# Sequence edits to a nanobody against an ABM domain-containing protein

## The starting design

The target is an ABM domain-containing protein from Actinomycetota, and the binder is a nanobody of 113 residues. Every structure and every binding outcome below is a computed estimate; none has been checked in the laboratory.

Target sequence: MAVIETHTFRLRAGADEEAFLQTDKLVQTAFIANQPGFVRRTTARGIDREWIVIVLWRSDADATAAAAVPHDSVAAFAGFTEAVATKRYTTLD

Starting binder sequence: DVQLQASGGGSVQAGGSLRLSCVASQNLDRFNIVGWYRQVPGSQRERVALIFLGSTDYAGSVEGRFTISRDNAKNSIYLQMNNLKPEDSAVYYCRAAGVRSYWGQGTQVTVSS

Predicted complex (target, then binder):
């Protein structure tokens, strides 16, 4: 069953949004695009400094395996964020 | 805080070369992004070349002609600019970014035809 994983967060005070967006692109191109079971990833700006990253995986196991892989771009991304919440949803198709 | 000092600009004929340097007041390893941007008056600052977590990234207009490098022992970032064209004329700014960004004061490059 495919899964949708959401990550909501706020950028740390004083964070450079351009640097964040450049880091977000690097996570996409250098890491997550190469992970088994990756389907799609979208980053969206919310209100009140909130952001969401939505990732579609082919399976729960693929999402879990990817979360266990260390990568410098993921660590750099995490440095921008606070108040992180992660949720996972099983698709109906 | 971080100070960046850019230098190496100047005037050159088309086809010529210049080498820009940027010296940081702190170790470059604390930054995820280091590199060069440029700006023509009245336009937005545009990306030229970046080193991002060990990978390099070039604007299409400069790929094959410009080379970015860094020397961590000297806290320095370099831009070798070859086969310069009049459209490369701009103020060139160095940048170092972690969570926050720091910018150099810029150095003027002028390429005459």

The nanobody sits mainly on helical parts of the target, with a neighbouring loop at target Gly14, Ala15 and Asp16. In CDR1, binder Ile33 rests against target Ala19 and Gln22. In CDR2, binder Phe52 covers target Gln22, Thr23 and Leu26, while binder Leu53 reaches target Leu26, Asp72 and Ser73.

CDR3 supplies much of the polar contact. Binder Arg95 forms salt bridges with target Asp16 and Glu18 and a hydrogen bond to target Gln22. Binder Ser101 hydrogen-bonds to target Asp16 and lies against it. Binder Val99 nestles against target Ala15 and Phe80, and its backbone pairs with that of target Asp16. Binder Arg100 touches target Gly14, and the framework residue Tyr37 of the binder hydrogen-bonds to target Gln22.

Each mutant below is compared with the working design, the best-ranked sequence up to that point. At the outset, that is the starting design.

## I33L with F52Y

This mutant changes two binder residues that face the same helix, Ile33 in CDR1 and Phe52 in CDR2. It ranks lower than the working design, which stays unchanged. Ile33 had covered target Ala19 and Gln22, and Phe52 had covered target Gln22, Thr23 and Leu26. The model places neither replacement reliably. Both swaps are modest: leucine is as greasy as isoleucine but differently branched, and tyrosine is phenylalanine with a hydroxyl. The pair was changed together, so the loss cannot be assigned to either edit.

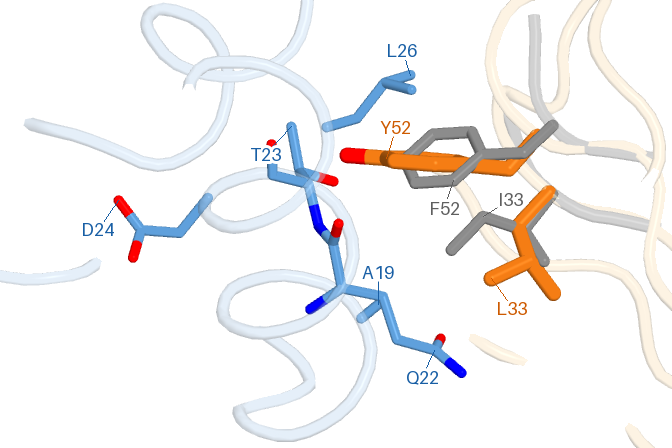
Close-up of F52Y and I33L laid onto the earlier design's pose, near target Ala19, Gln22, Thr23, Asp24 and Leu26, with old side chains gray, new ones orange and target residues blue. Dashes in these pictures mark polar contacts in a single prediction; the description keeps to bonds found in a majority of the models.

## G98D with S101M

Two CDR3 residues of the binder change here, Gly98 and Ser101. The mutant is predicted to be severely harmful, and the working design is kept. Gly98 had only grazed target Ala19 and Phe80, whereas Ser101 had a hydrogen bond to target Asp16. Neither new residue gets a trustworthy position. Methionine's nonpolar side chain cannot replace a hydrogen bond to an acidic residue, which may account for part of the drop, but this mutant alone does not separate the two edits.

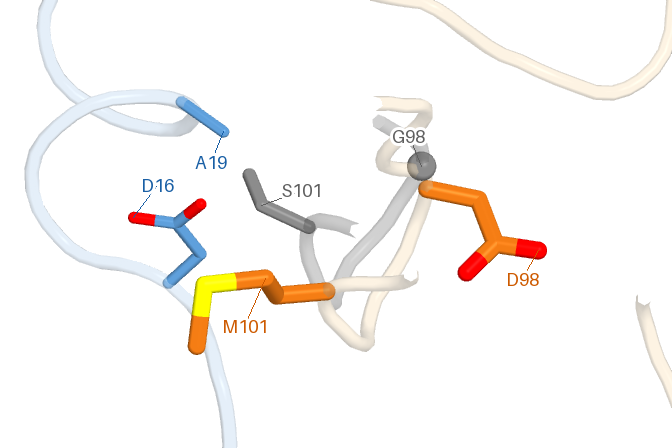
Close-up of S101M and G98D near target Asp16 and Ala19.

## L50Y

Binder Leu50 lies in CDR2, at the edge of the contact with target Gln22. Changing it to tyrosine is predicted to be harmless, with no real gain, so the working design does not change. The leucine made only slight contact with target Gln22, and the larger tyrosine rests against it more fully. The added contact apparently brings little predicted benefit.

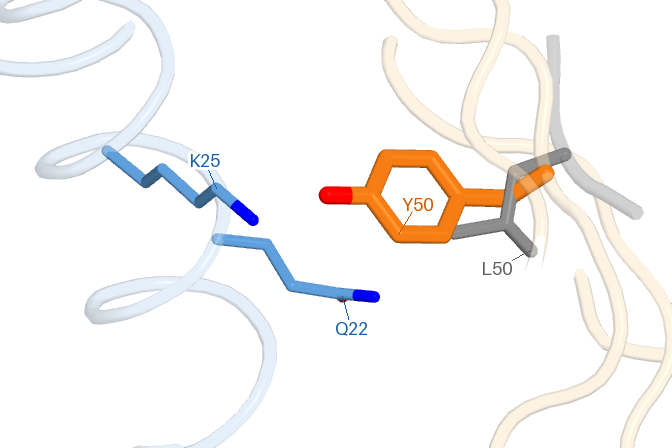
Close-up of L50Y near target Gln22 and Lys25.

## G98L

At binder position 98 in CDR3, glycine gives way to leucine, this time with Ser101 intact. Predicted affinity is essentially unchanged, and the edit is not carried forward. Gly98 had brushed target Ala19 and Phe80; Leu98 brushes only Phe80. Elsewhere, binder Leu53 loses its contact with target Ser73. A greasy side chain that finds little to cover would be expected to add little, which is consistent with the flat result.

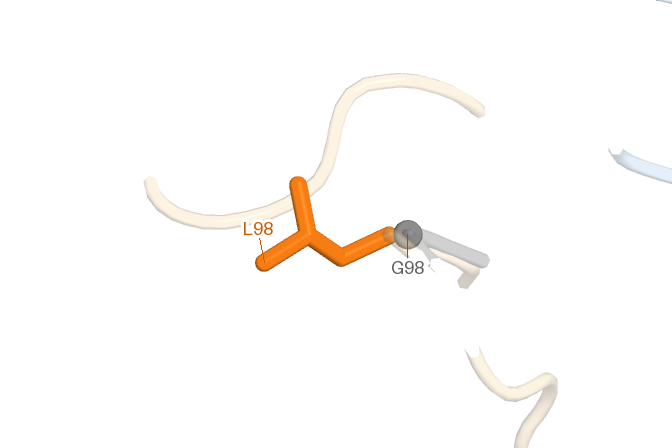
Close-up of G98L, with no target residue close enough to be drawn.

## L53S

Binder Leu53, in CDR2, becomes serine. The edit is expected to reduce affinity, and the working design stands. The leucine had lain across target Leu26, Asp72 and Ser73, while the serine has no dependable placement there. Serine is small and polar, so it probably cannot fill the space the leucine occupied beside target Leu26.

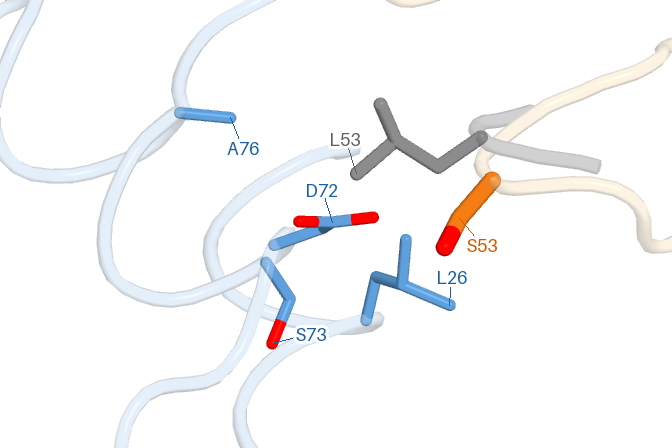
Close-up of L53S laid onto the earlier design's pose, near target Leu26, Asp72, Ser73 and Ala76.

## G98D

This mutant places aspartate at binder position 98 without any change at Ser101. It ranks higher than the working design and replaces it. The contacts do not explain why: Asp98, like Gly98 before it, only skims target Ala19 and Phe80, and binder Arg95 even loses its salt bridge with target Glu18.

The result does shed light on the earlier double mutant. Since G98D is predicted to be helpful alone, S101M is the likelier source of that pair's large loss.

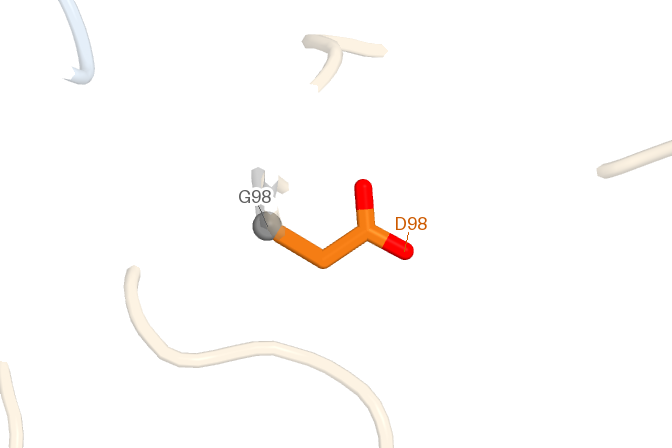
Close-up of G98D, with no target residue close enough to be drawn.

## D57E

Binder Asp57 sits toward the end of CDR2 and has no steady contact with the target. Lengthening it to glutamate makes no clear difference to predicted affinity, and the working design keeps its aspartate. Glu57 comes just within reach of target Lys25, and binder Arg100 regains contact with target Gly14. The acid is suitably charged for a lysine, but so light a touch probably contributes little.

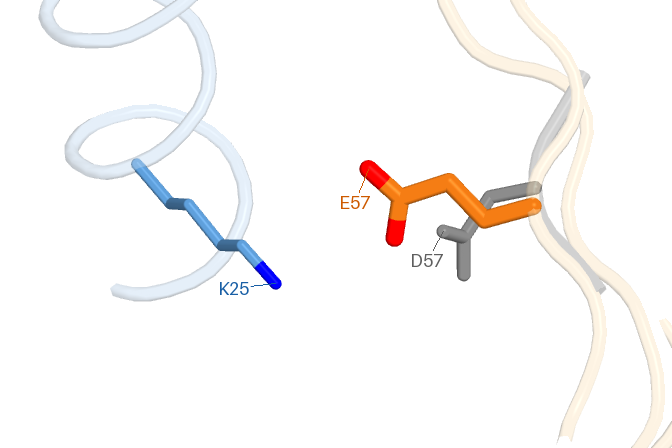
Close-up of D57E near target Lys25.

## I33F

Binder Ile33 in CDR1 is replaced by phenylalanine. The mutant ranks far lower, and the isoleucine is retained. Ile33 had rested against target Ala19 and Gln22; the model finds no secure arrangement for Phe33. The larger aromatic ring may be too bulky for the space beside these residues.

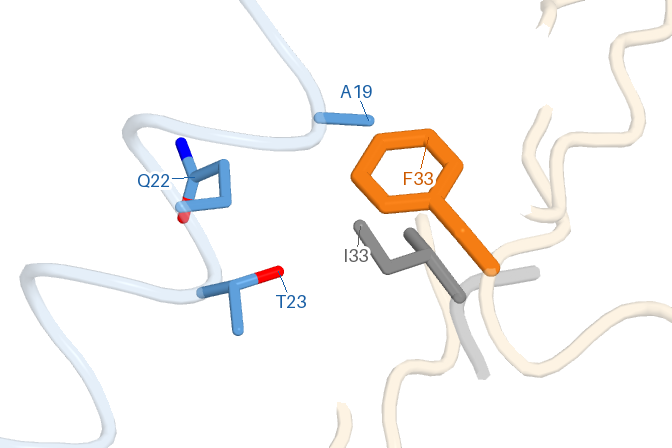
Close-up of I33F near target Ala19, Gln22 and Thr23.

## S55Y with D57E

Two CDR2 residues of the binder change together, Ser55 to tyrosine and Asp57 to glutamate. The pair is expected to enhance affinity and becomes the working design. Neither original residue had a steady contact. Tyr55 now lies against target Leu26 and Ala30, and Glu57 forms a salt bridge with target Lys25.

The double mutant alone cannot divide the credit. However, D57E made no clear difference by itself, which points to S55Y, perhaps with help from the glutamate. An aromatic side chain suits a nonpolar patch such as target Leu26 and Ala30.

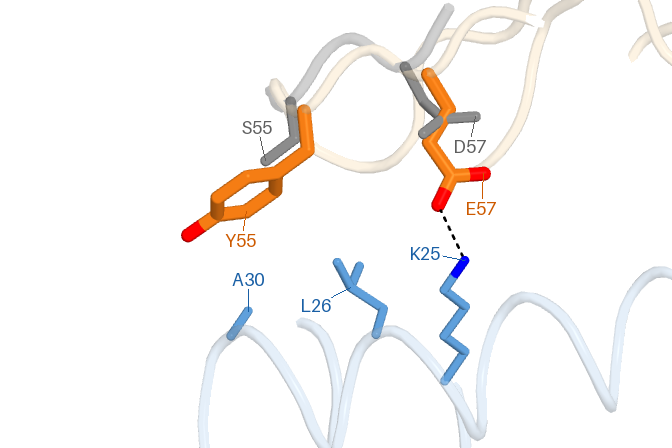
Close-up of S55Y and D57E near target Lys25, Leu26 and Ala30.

## F52N

In the middle of CDR2, binder Phe52 becomes asparagine. Predicted affinity increases greatly, and the edit is carried forward. The phenylalanine had covered target Gln22, Thr23 and Leu26. Asn52 gives up the contact with Thr23 but stays against Leu26, and its side chain hydrogen-bonds to the backbone of target Gln22. Binder Leu50 now rests against Gln22, while binder Ile33 no longer does.

The swap trades greasy area for a polar side chain that can satisfy the helix backbone, a plausible reason for the gain.

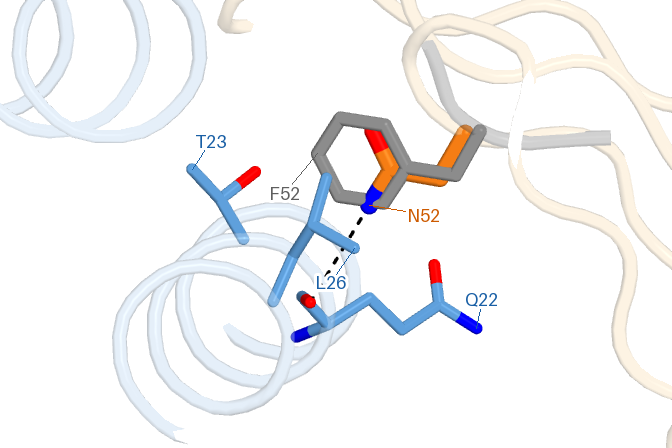
Close-up of F52N near target Gln22, Thr23 and Leu26.

## E57R

The charge at binder position 57 is reversed, from glutamate to arginine. The mutant ranks lower, so Glu57 stays. The glutamate had formed a salt bridge with target Lys25; Arg57 lies against the same lysine with a matching positive charge. That repulsion probably outweighs the added contact. A regained salt bridge between binder Arg95 and target Glu18 does not rescue the prediction.

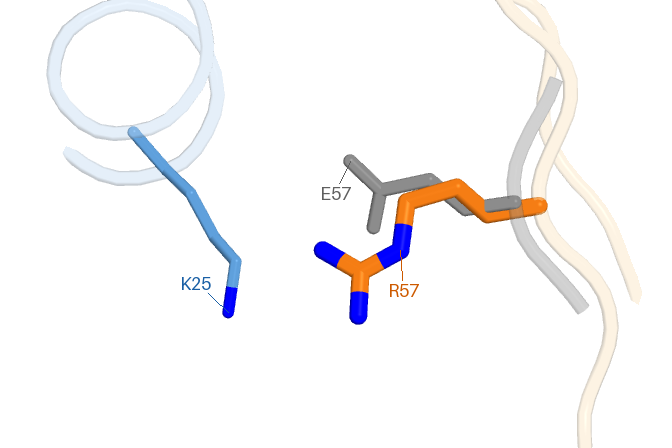
Close-up of E57R near target Lys25.

## S101W

In CDR3, binder Ser101 is replaced by tryptophan. The edit is predicted to be severely harmful, and the serine remains. Trp101 keeps the hydrogen bond to target Asp16 and spreads over target Asp16, Glu18 and Ala19, so its own contacts look richer than the serine's.

The surroundings shift, however. Binder Tyr37 and Arg95 both lose their hydrogen bonds to target Gln22, and Arg95 exchanges its salt bridge with Asp16 for one with Glu18. Binder Arg47 also pairs with Glu18, and binder Arg100 hydrogen-bonds to the backbone of target Gly14. The bulky side chain may be displacing a well-fitted network.

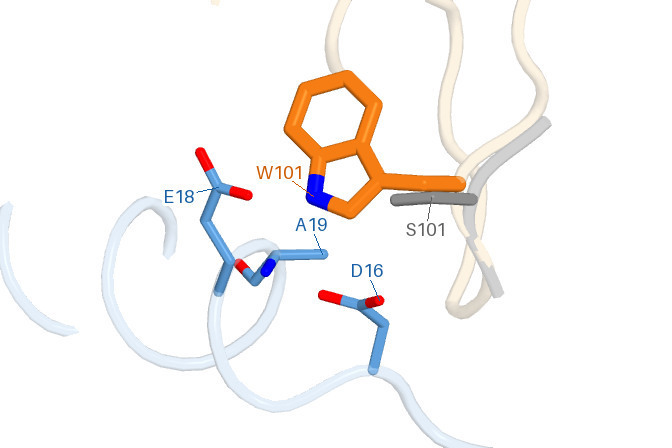
Close-up of S101W near target Asp16, Glu18 and Ala19.

## N52S

Binder Asn52 is shortened to serine, which is also polar. Predicted affinity decreases, and the asparagine is kept. Asn52 had hydrogen-bonded to the backbone of target Gln22 and rested against target Leu26; Ser52 only grazes Leu26. Polarity alone seems insufficient here, and the shorter side chain probably cannot make the same hydrogen bond.

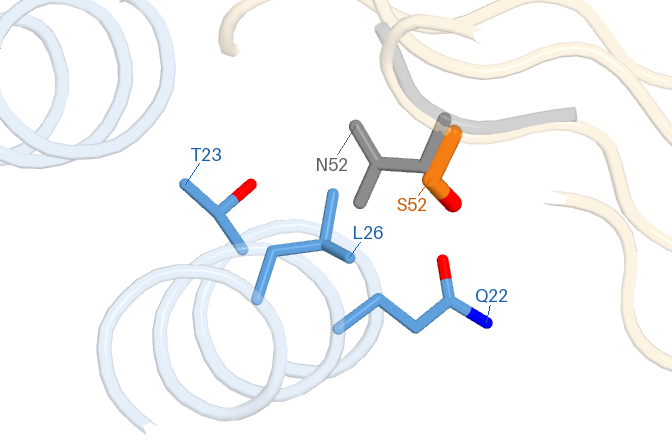
Close-up of N52S near target Gln22, Thr23 and Leu26.

## E57D

Binder Glu57 returns to the aspartate of the starting design, now with Tyr55 alongside. The change is predicted to be neutral, and the working design retains glutamate. The salt bridge with target Lys25 fades to a marginal contact, as might be expected of a shorter acid. Its loss costs little in the prediction, which strengthens the case that S55Y brought most of the earlier pair's gain.

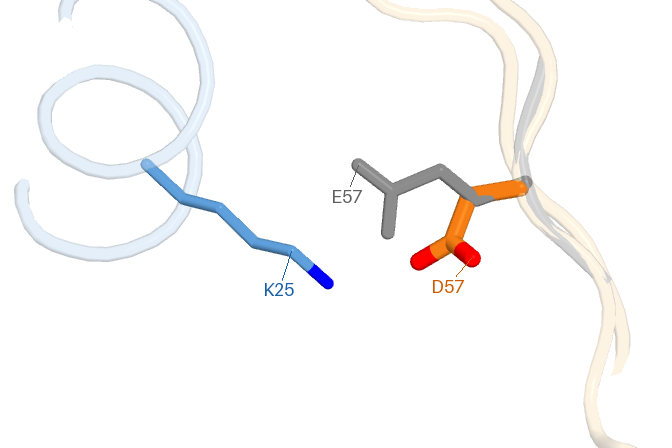
Close-up of E57D near target Lys25.

## Y55I with D98F

This mutant changes binder Tyr55 in CDR2 to isoleucine and binder Asp98 in CDR3 to phenylalanine. It is expected to reduce affinity, and neither edit is adopted. Ile55 still touches target Leu26 but loses the contact with target Ala30 that the tyrosine had made. Phe98 skims target Ala19 and Phe80 just as Asp98 did. The smaller reach of isoleucine is one possible reason, but the two edits cannot be separated.

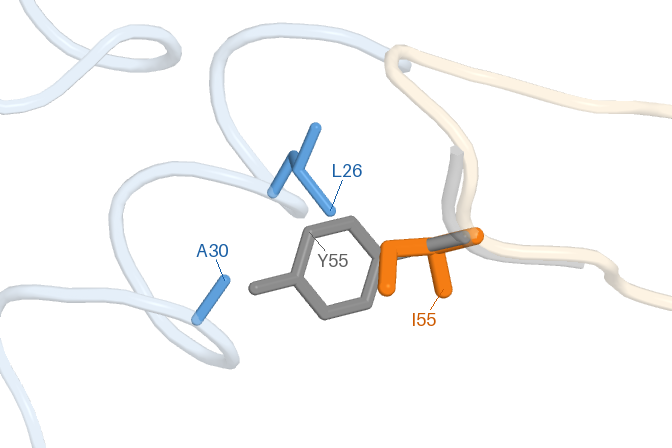
Close-up of Y55I near target Leu26 and Ala30.

## A97E

Binder Ala97, in CDR3, becomes glutamate. The mutant ranks far lower, and the alanine stays. Ala97 had made only a faint contact with target Ala19, and Glu97 has no settled position. A small neutral residue has become a larger, negatively charged one close to acidic target Asp16, so crowding, repulsion or both could be responsible.

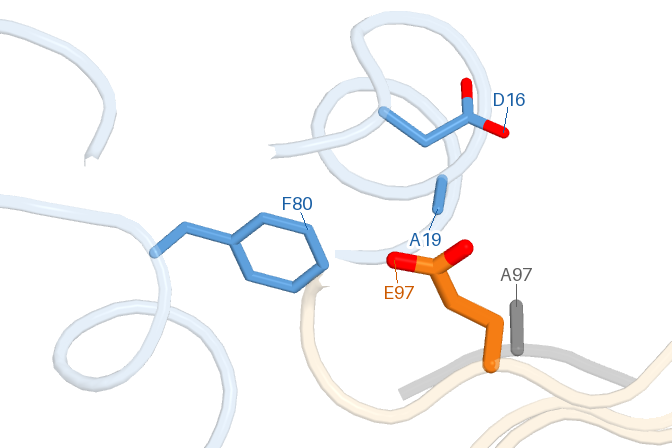
Close-up of A97E near target Asp16, Ala19 and Phe80.

## L53Y with D98S

Binder Leu53 in CDR2 changes to tyrosine, and binder Asp98 in CDR3 to serine. The pair is predicted to be harmful, leaving the working design as it was. Tyr53 keeps its contacts with target Leu26 and Asp72 and swaps Ser73 for Ala76, while Ser98 makes the same glancing contacts as Asp98. Contacts this similar do not explain the loss, nor do they show which edit causes it.

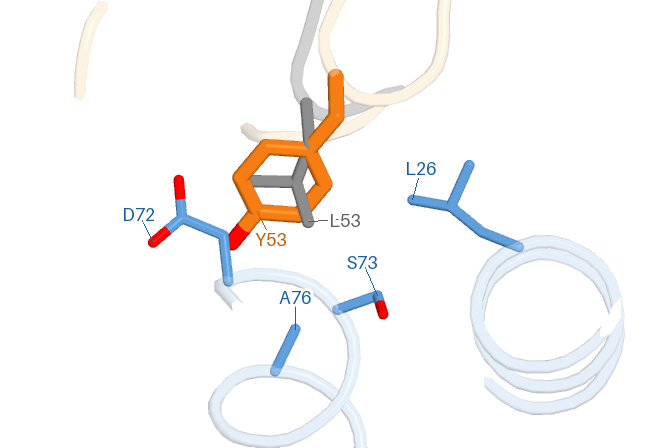
Close-up of L53Y near target Leu26, Asp72, Ser73 and Ala76.

## The final design

The best-ranked sequence is the F52N mutant, which also carries G98D, S55Y and D57E. It ranks far above the starting design, and its modelled interface is confident, though actual binding remains unknown.

Final binder sequence: DVQLQASGGGSVQAGGSLRLSCVASQNLDRFNIVGWYRQVPGSQRERVALINLGYTEYAGSVEGRFTISRDNAKNSIYLQMNNLKPEDSAVYYCRAADVRSYWGQGTQVTVSS

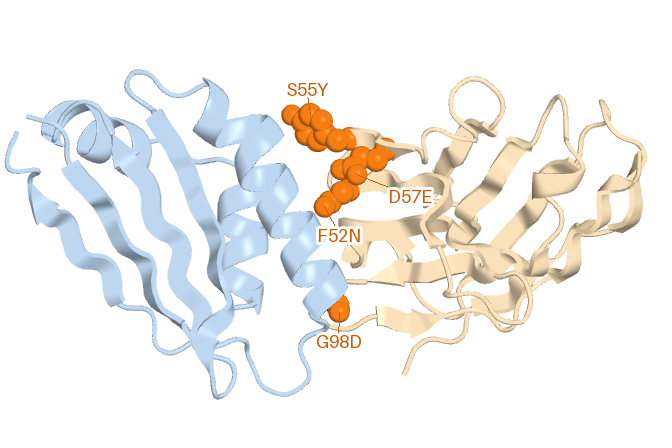
The whole final complex, with the target pale blue, the binder pale orange, and the side chains that differ from the start shown as orange spheres.

## What this target wants from a binder

The predictions favor a CDR2 that combines nonpolar cover with one well-placed polar group. At binder position 52, asparagine is preferred: its side chain reaches the backbone of target Gln22 while still touching target Leu26, and both phenylalanine and serine rank lower. Position 53 favors leucine over serine, against target Leu26, Asp72 and Ser73; tyrosine there was tried only alongside another edit. Position 55 appears to suit tyrosine, which covers target Leu26 and Ala30, though its gain came in a pair. Position 57 accepts either acid near target Lys25, and a positive charge is best avoided. Position 50 tolerates leucine or tyrosine.

In CDR1, isoleucine at position 33 fits beside target Ala19, and phenylalanine is strongly disfavored. In CDR3, a small serine at position 101 suits target Asp16. Tryptophan there is predicted to be very costly, and methionine probably is too. Position 97 favors a small, neutral alanine over glutamate. Aspartate at position 98 is predicted to help, for reasons the contacts do not reveal.

Binder Arg95, Val99 and Tyr37 were never varied, but they hold much of the final interface. Arg95 pairs with target Asp16 and hydrogen-bonds to target Gln22, Val99 covers target Ala15 and Phe80, and Tyr37 hydrogen-bonds to target Glu18 and Gln22. Keeping that network undisturbed looks sensible: the tryptophan at position 101 gained contacts of its own, yet the network shifted and the predicted affinity fell sharply.